User: The target is an archaeal ferrous iron transport protein A: MNPTVQPKSRRYLSIVKDGEEVVVKSVEGGRNVNRRLRELGIGIGSRIRVIQNTGGPVIIEVDDSRMGLGRGVASKIIVE

The starting nanobody is: QVQLQESGGGLVAAGGSLRLSCAASGNSFKDYRMGWYRQAPGKERELVASILGGSFINYADSVKGRFTISRDNAKNTVYLAMASLKPEDTAVYYCAAERVGDGFVGRMTLEKVDYWGQGTQVTVSS

Co-folded model of the target and the binder:
């Protein structure tokens, strides 16, 4: 009767495909990561368009500005 | 280790065009930010253009609209297409590579460059 309940999967920016738009749900980084993201205008609720994610750094667009994130930082950003 | 080999330099008349190539050897080319620097006699080496991925590109103001940087990850090669060349573009042009780590991507600067090519001379005659 009860299927195995699947835990809610986390979706990280590091796996978002080219051309997708996502919204930041949370950040798993420490104080420095969060400060640097805030300086770039990225926080919970920010809309991010992924321009390129093909195995190297992730290229994103936020408010018509493009920027690059290393895979480690991108793997700390949870999105919807 | 990464090794960089530039080609395509030479003598060209003002208003002409050249295309520089930089072949990179080594693993993980796609993880590198690539750049072209140039150094004229008696001047400091300056960034001309940089590219991360296929679409995160920066140019020096002096070359915007005339130069185009691009890369081909399948061939491990970065290019600089130079048009409307001026005598002031005369310099040795260096290919540069910076390994982008797991953190934030900042501005490409001389102290962050991990690997340099040997340079290729571009001479633009009046």
């Amino acid at each position: 009767m009860n299927p195995t309940v699947q835990p809610k999967s986390r979706r990280y920016l590091s796996i978002v495909k080219d051309g997708e738009e996502v919204v930041v749900k949370s950040v798993e980084g420490g104080r420095n990561v969060n400060r640097r993201l805030r300086e770039l205008g990225i926080g919970i609720g920010s809309r991010i368009r992924v321009i390129q994610n093909t195995g190297g750094p992730v290229i994103i667009e936020v408010d018509d500005s493009r920027m690059g994130l290393g895979r480690g930082v991108a793997s700390k950003i949870i999105v919807e | 280790q990464v090794q960089l080999q530039e080609s395509g330099g030479g003598l060209v008349a003002a208003g002409g065009s050249l295309r520089l190539s930089c072949a990179a050897s080594g693993n993980s080319f796609k993880d590198y930010r690539m750049g072209w620097y140039r150094q004229a006699p008696g001047k400091e080496r300056e960034l001309v253009a940089s590219i991360l991925g296929g679409s995160f590109i920066n140019y020096a103001d002096s070359v915007k609209g005339r130069f185009t940087i691009s890369r081909d990850n399948a061939k491990n090669t970065v290019y600089l297409a130079m048009a409307s060349l001026k005598p002031e573009d005369t310099a040795v042009y260096y290919c540069a590579a910076e390994r982008v780590g797991d953190g934030f991507v900042g501005r490409m600067t001389l102290e962050k460059v991990d690997y340099w090519g040997q340079g290729t001379q571009v001479t633009v005659s009046s």

Where do they meet?

Advisor: The site spans the target's helical R36, L37, L40 and R71 to V73, strand residues I51, Q52, I59 and R66 to L69, and loop residues T54, G56, P57 and G70. The nanobody, numbered sequentially, binds in the model through CDR2 and CDR3. Every structure and every effect on binding here is a computational prediction, with nothing measured.

User: What do L52Q, G101R and V105A do together?

Advisor: This candidate scores far below the start, with no reliable pose. Binder L52 in CDR2 originally rests on target P57. In CDR3, G101 grazes target G70 and R71, while V105 packs against target G68 and L69. Lost nonpolar packing may matter, but the changes cannot be separated.

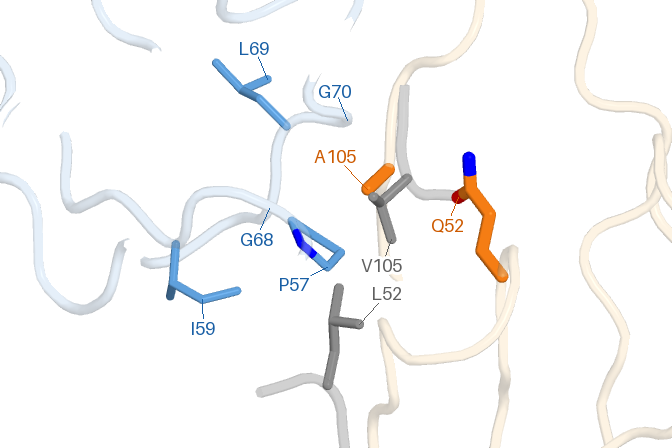
V105A and L52Q near P57, I59, G68 and L69, with old side chains gray, new ones orange and target residues blue. In every panel, a dashed line is a polar contact in that particular model; some don't hold up in repeat predictions, and the text doesn't count them.

User: And D102K?

Advisor: It comes out behind in the prediction. The backbone of binder D102 hydrogen-bonds to target G72 and V73, whereas lysine leaves the pose uncertain. A positive charge may be unwelcome near target R71.

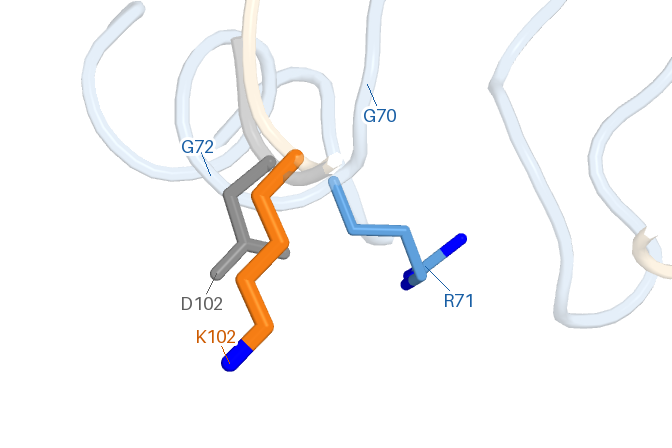
D102K beside target G70, R71 and G72.

User: What about L52F?

Advisor: It scores below the start. Leucine's contact with target P57 gives way to an unsettled pose. Phenylalanine is also hydrophobic, so its size or shape may be the problem.

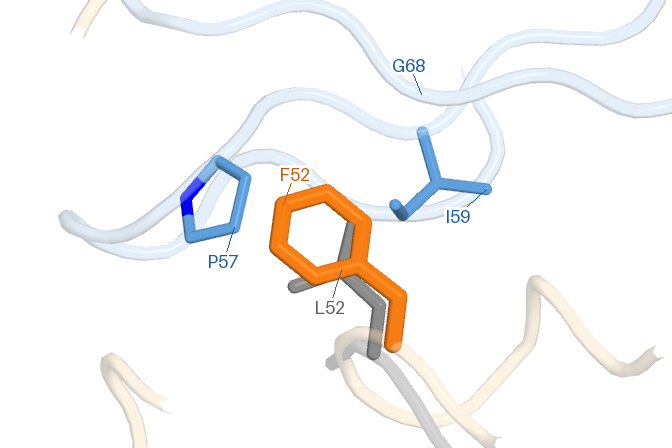
L52F with target P57, I59 and G68.

User: How do L52W, S55G and D102E fare?

Advisor: They come out behind, with no dependable predicted pose. The original residues pack on target P57, bond to R66 and bond to G72 and V73, respectively. Tryptophan may be too bulky, though any of the changes could be responsible.

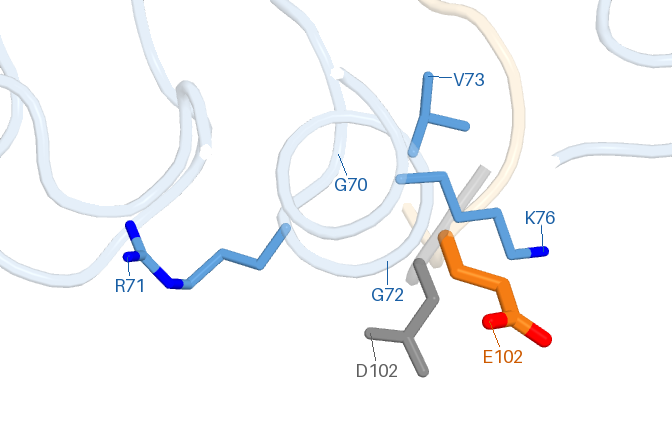
D102E near target R71, G72, V73 and K76.

User: What happens with K30T in CDR1?

Advisor: It scores about level with the start, which remains the running best. Lysine only brushes the target loop from T54 to P57, and threonine makes no lasting contact, so little seems at stake.

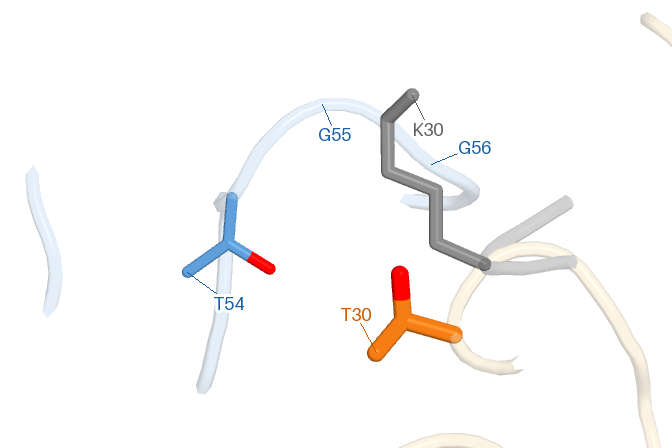
K30T opposite target T54, G55 and G56.

User: And F56Y, G101S and F104R?

Advisor: The prediction is again about level, so they are not kept, but the pose shifts. Binder F56 packs on target I59, M67 and G68, and F104 fills a largely hydrophobic patch of V33, R36, L37, L40, L69 and V73. All three replacements only skim the target. Binder D102 loses its contacts, while L52 and S55 gain hydrogen bonds to target Q52, perhaps compensating.

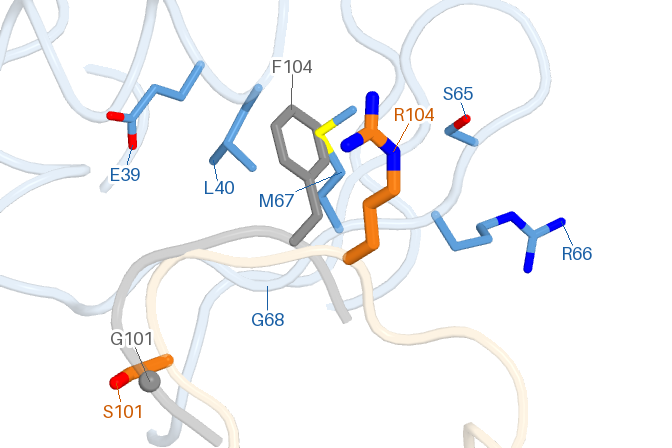
F104R and G101S near target L40 and S65 to G68, with the old binder laid onto the new pose.

User: What about S28N, S55A and F104I?

Advisor: This candidate comes out far ahead in the prediction and becomes the running best. Binder position 28 has no steady contact either way, and A55 keeps the backbone bond to target R66. I104 covers the same patch as phenylalanine, except V33. Binder D102 trades its earlier contacts for a hydrogen bond to the backbone of target G72. Compact isoleucine may fit better, but no change is isolated.

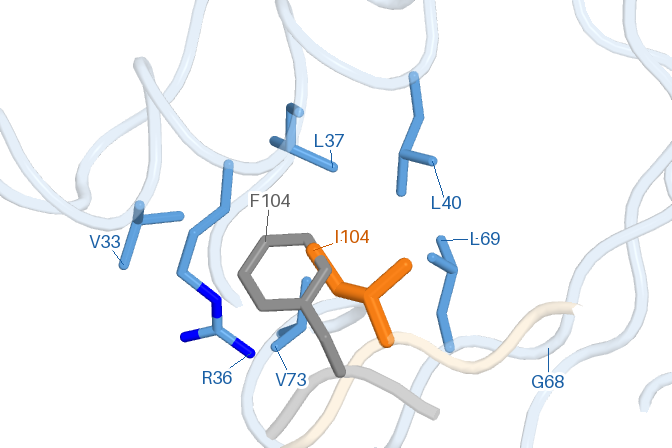
F104I among target V33, R36, L37, L40, L69 and V73.

User: What do L52A, D102W and V105S do from there?

Advisor: They score far below the running best, without a trustworthy pose. Binder L52 had been packing on target P57 and I59, D102 bonding to G72, and V105 lying against G68. Shrinking two nonpolar side chains and replacing an acid with a large ring could each contribute.

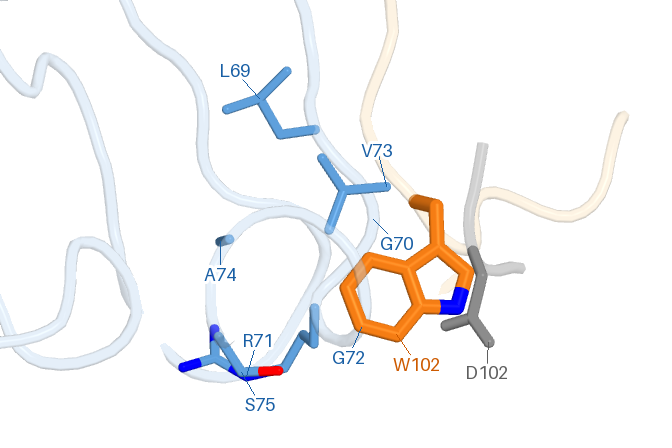
D102W near target G70 to S75, with the variant laid onto the earlier pose.

User: And D102Q?

Advisor: The prediction puts it behind. Glutamine still hydrogen-bonds to the backbone of target G72, so the contacts do not explain the loss. Aspartate's shorter reach or negative charge may suit the start of this helix.

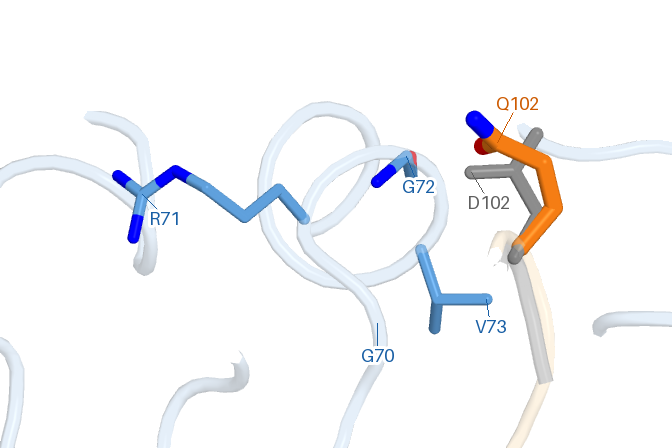
D102Q alongside target G70 to V73.

User: How does L52R fare?

Advisor: It scores far below the running best. Leucine's packing on target P57 and I59 is replaced by no convincing pose, plausibly because a long, charged side chain suits that nonpolar surface poorly.

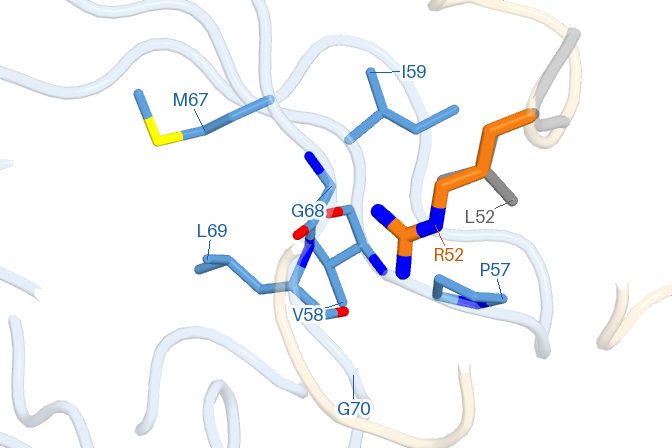
L52R near target P57, I59 and G68, with the variant laid onto the earlier pose.

User: What about K30S, G101A and I104F?

Advisor: Together they come out far behind, and the predicted pose becomes unreliable. Binder K30 and G101 had only glancing contacts, while I104 occupied the hydrophobic patch. Phenylalanine holds a pose there in the starting design, so its return may not be the whole explanation.

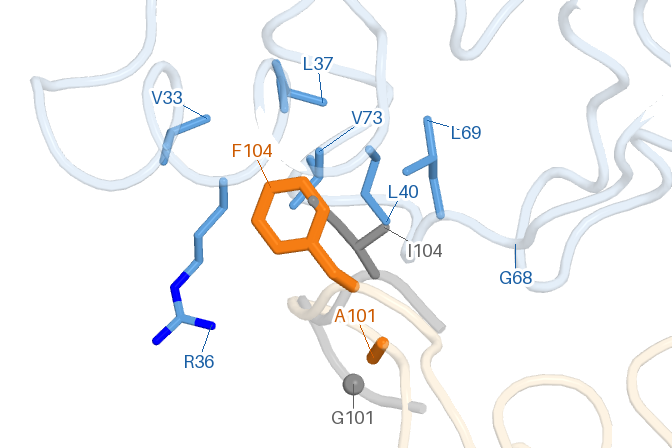
I104F and G101A, with target R36, L37, L40, L69 and V73.

User: And G106N in CDR3?

Advisor: It scores above the running best and takes its place. Glycine has no steady contact, while asparagine lightly touches target L40 and M67. That touch may help, or replacing a flexible glycine may steady the loop.

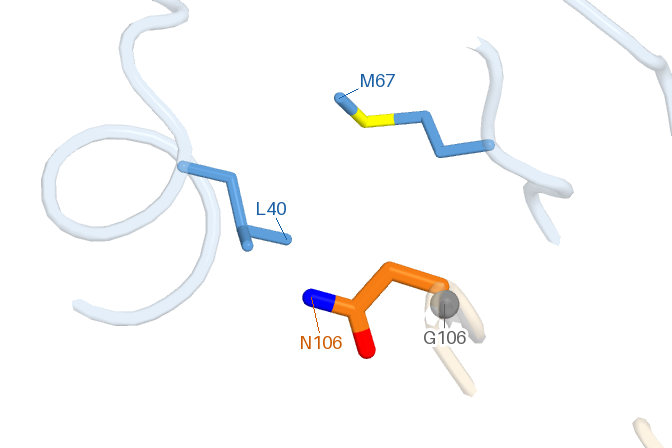
G106N next to target L40 and M67.

User: What do F56L, R99Y and K112S do?

Advisor: This candidate comes out behind in the prediction. Leucine keeps phenylalanine's packing on target I59, R66 and M67, and binder A55 gains target I51. CDR3 positions 99 and 112 have no steady contact before or after, leaving the loss unexplained.

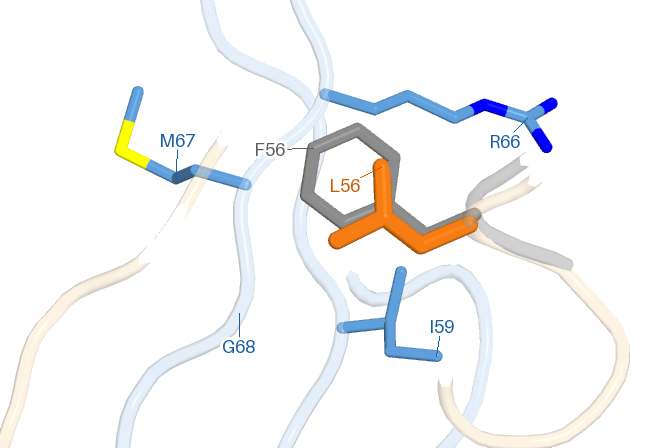
F56L against target I59, R66, M67 and G68.

User: And F56L alone?

Advisor: It also scores below the running best. The same target residues are contacted, and binder A55 gains target I59. Leucine may cover this strand surface less fully than the aromatic ring.

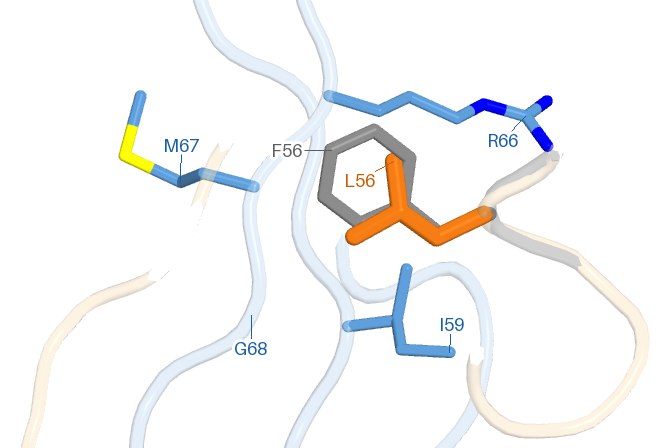
F56L with target I59 and R66 to G68.

User: What happens with V105T?

Advisor: The prediction places it behind. Threonine retains valine's backbone bond and packing with target G68. Their shapes are similar, which suggests that a hydroxyl is less welcome here than a methyl group.

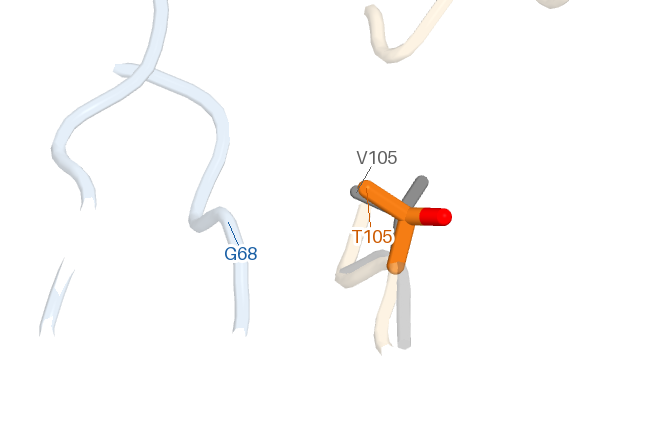
V105T beside target G68.

User: And I104L?

Advisor: It scores far below the running best. Isoleucine packs on target R36, L37, L40, L69 and V73, while leucine yields no settled pose. The two are isomers, so branching near the backbone probably matters for the fit or the loop's shape.

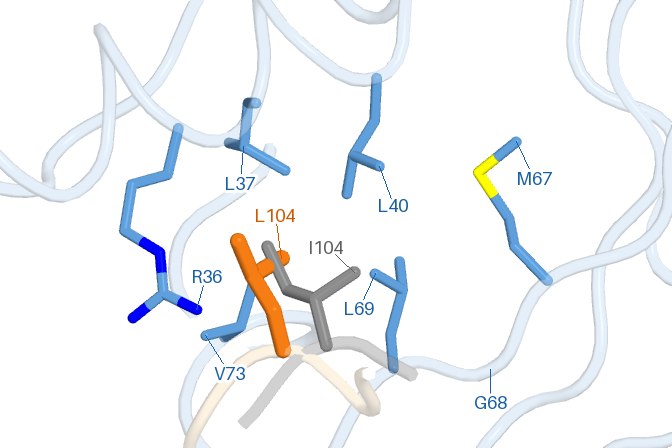
I104L among target R36, L37, L40, L69 and V73.

User: What about R33L, F56L and K112S?

Advisor: They come out ahead in the prediction, giving a new running best. L56 keeps the packing on target I59, R66 and M67, and binder A55 gains both I51 and I59. Neither position 33 in CDR1 nor 112 holds a contact before or after. Since F56L alone scores lower, R33L, K112S or the combination presumably helps indirectly.

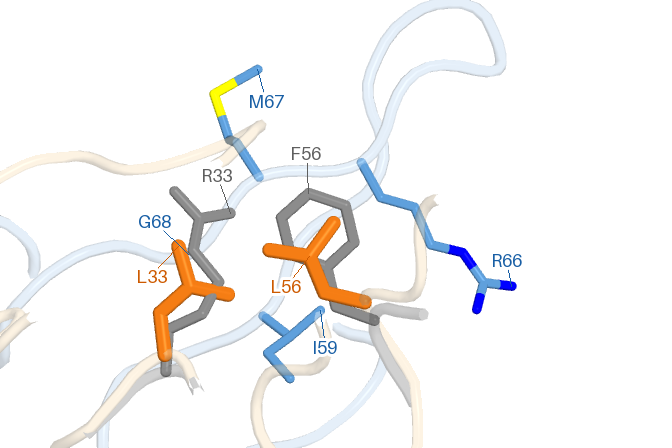
F56L and R33L, with target I59, R66, M67 and G68.

User: And G101S?

Advisor: It scores below the running best. Glycine only grazes target G70 and R71, while serine makes backbone hydrogen bonds with R71 and G72. Those bonds do not account for a loss, but the loop may need glycine's flexibility.

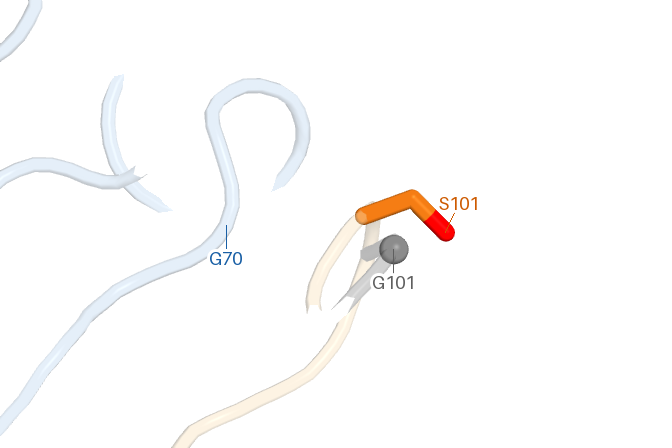
G101S near target G70.

User: Which design is best overall?

Advisor: The one carrying S28N, R33L, S55A, F56L, F104I, G106N and K112S scores far above the start, with a confidently predicted interface: QVQLQESGGGLVAAGGSLRLSCAASGNNFKDYLMGWYRQAPGKERELVASILGGALINYADSVKGRFTISRDNAKNTVYLAMASLKPEDTAVYYCAAERVGDGIVNRMTLESVDYWGQGTQVTVSS

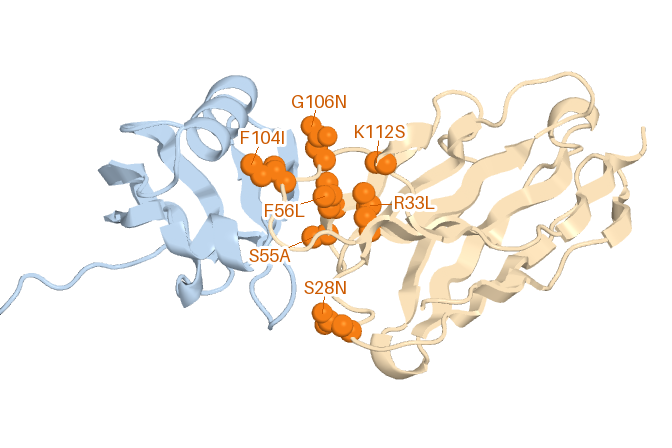
The final complex, with the target pale blue, the binder pale orange and side chains that differ from the start as orange spheres.

User: What does this target want from a binder?

Advisor: The predictions favor nonpolar side chains of particular shapes, held alongside backbone hydrogen bonds. In CDR3, isoleucine at 104 suits the patch around target L37, L40, L69 and V73. Binder G103 and V105 pair with the backbone of target G70 and G68, with valine preferred over threonine, and V100 rests on target P57. Asparagine is favored over glycine at 106.

In CDR2, leucine at 52 suits target P57 and I59, while G54 and A55 bond through the backbone to target Q52 and R66. Position 56 packs on target I59, R66 and M67, with leucine coming out ahead only alongside other changes.

The predictions also favor keeping binder G101 and D102, although neither is a main contact in the final model. They argue against phenylalanine or arginine at 52, serine at 101, lysine or glutamine at 102, and leucine at 104.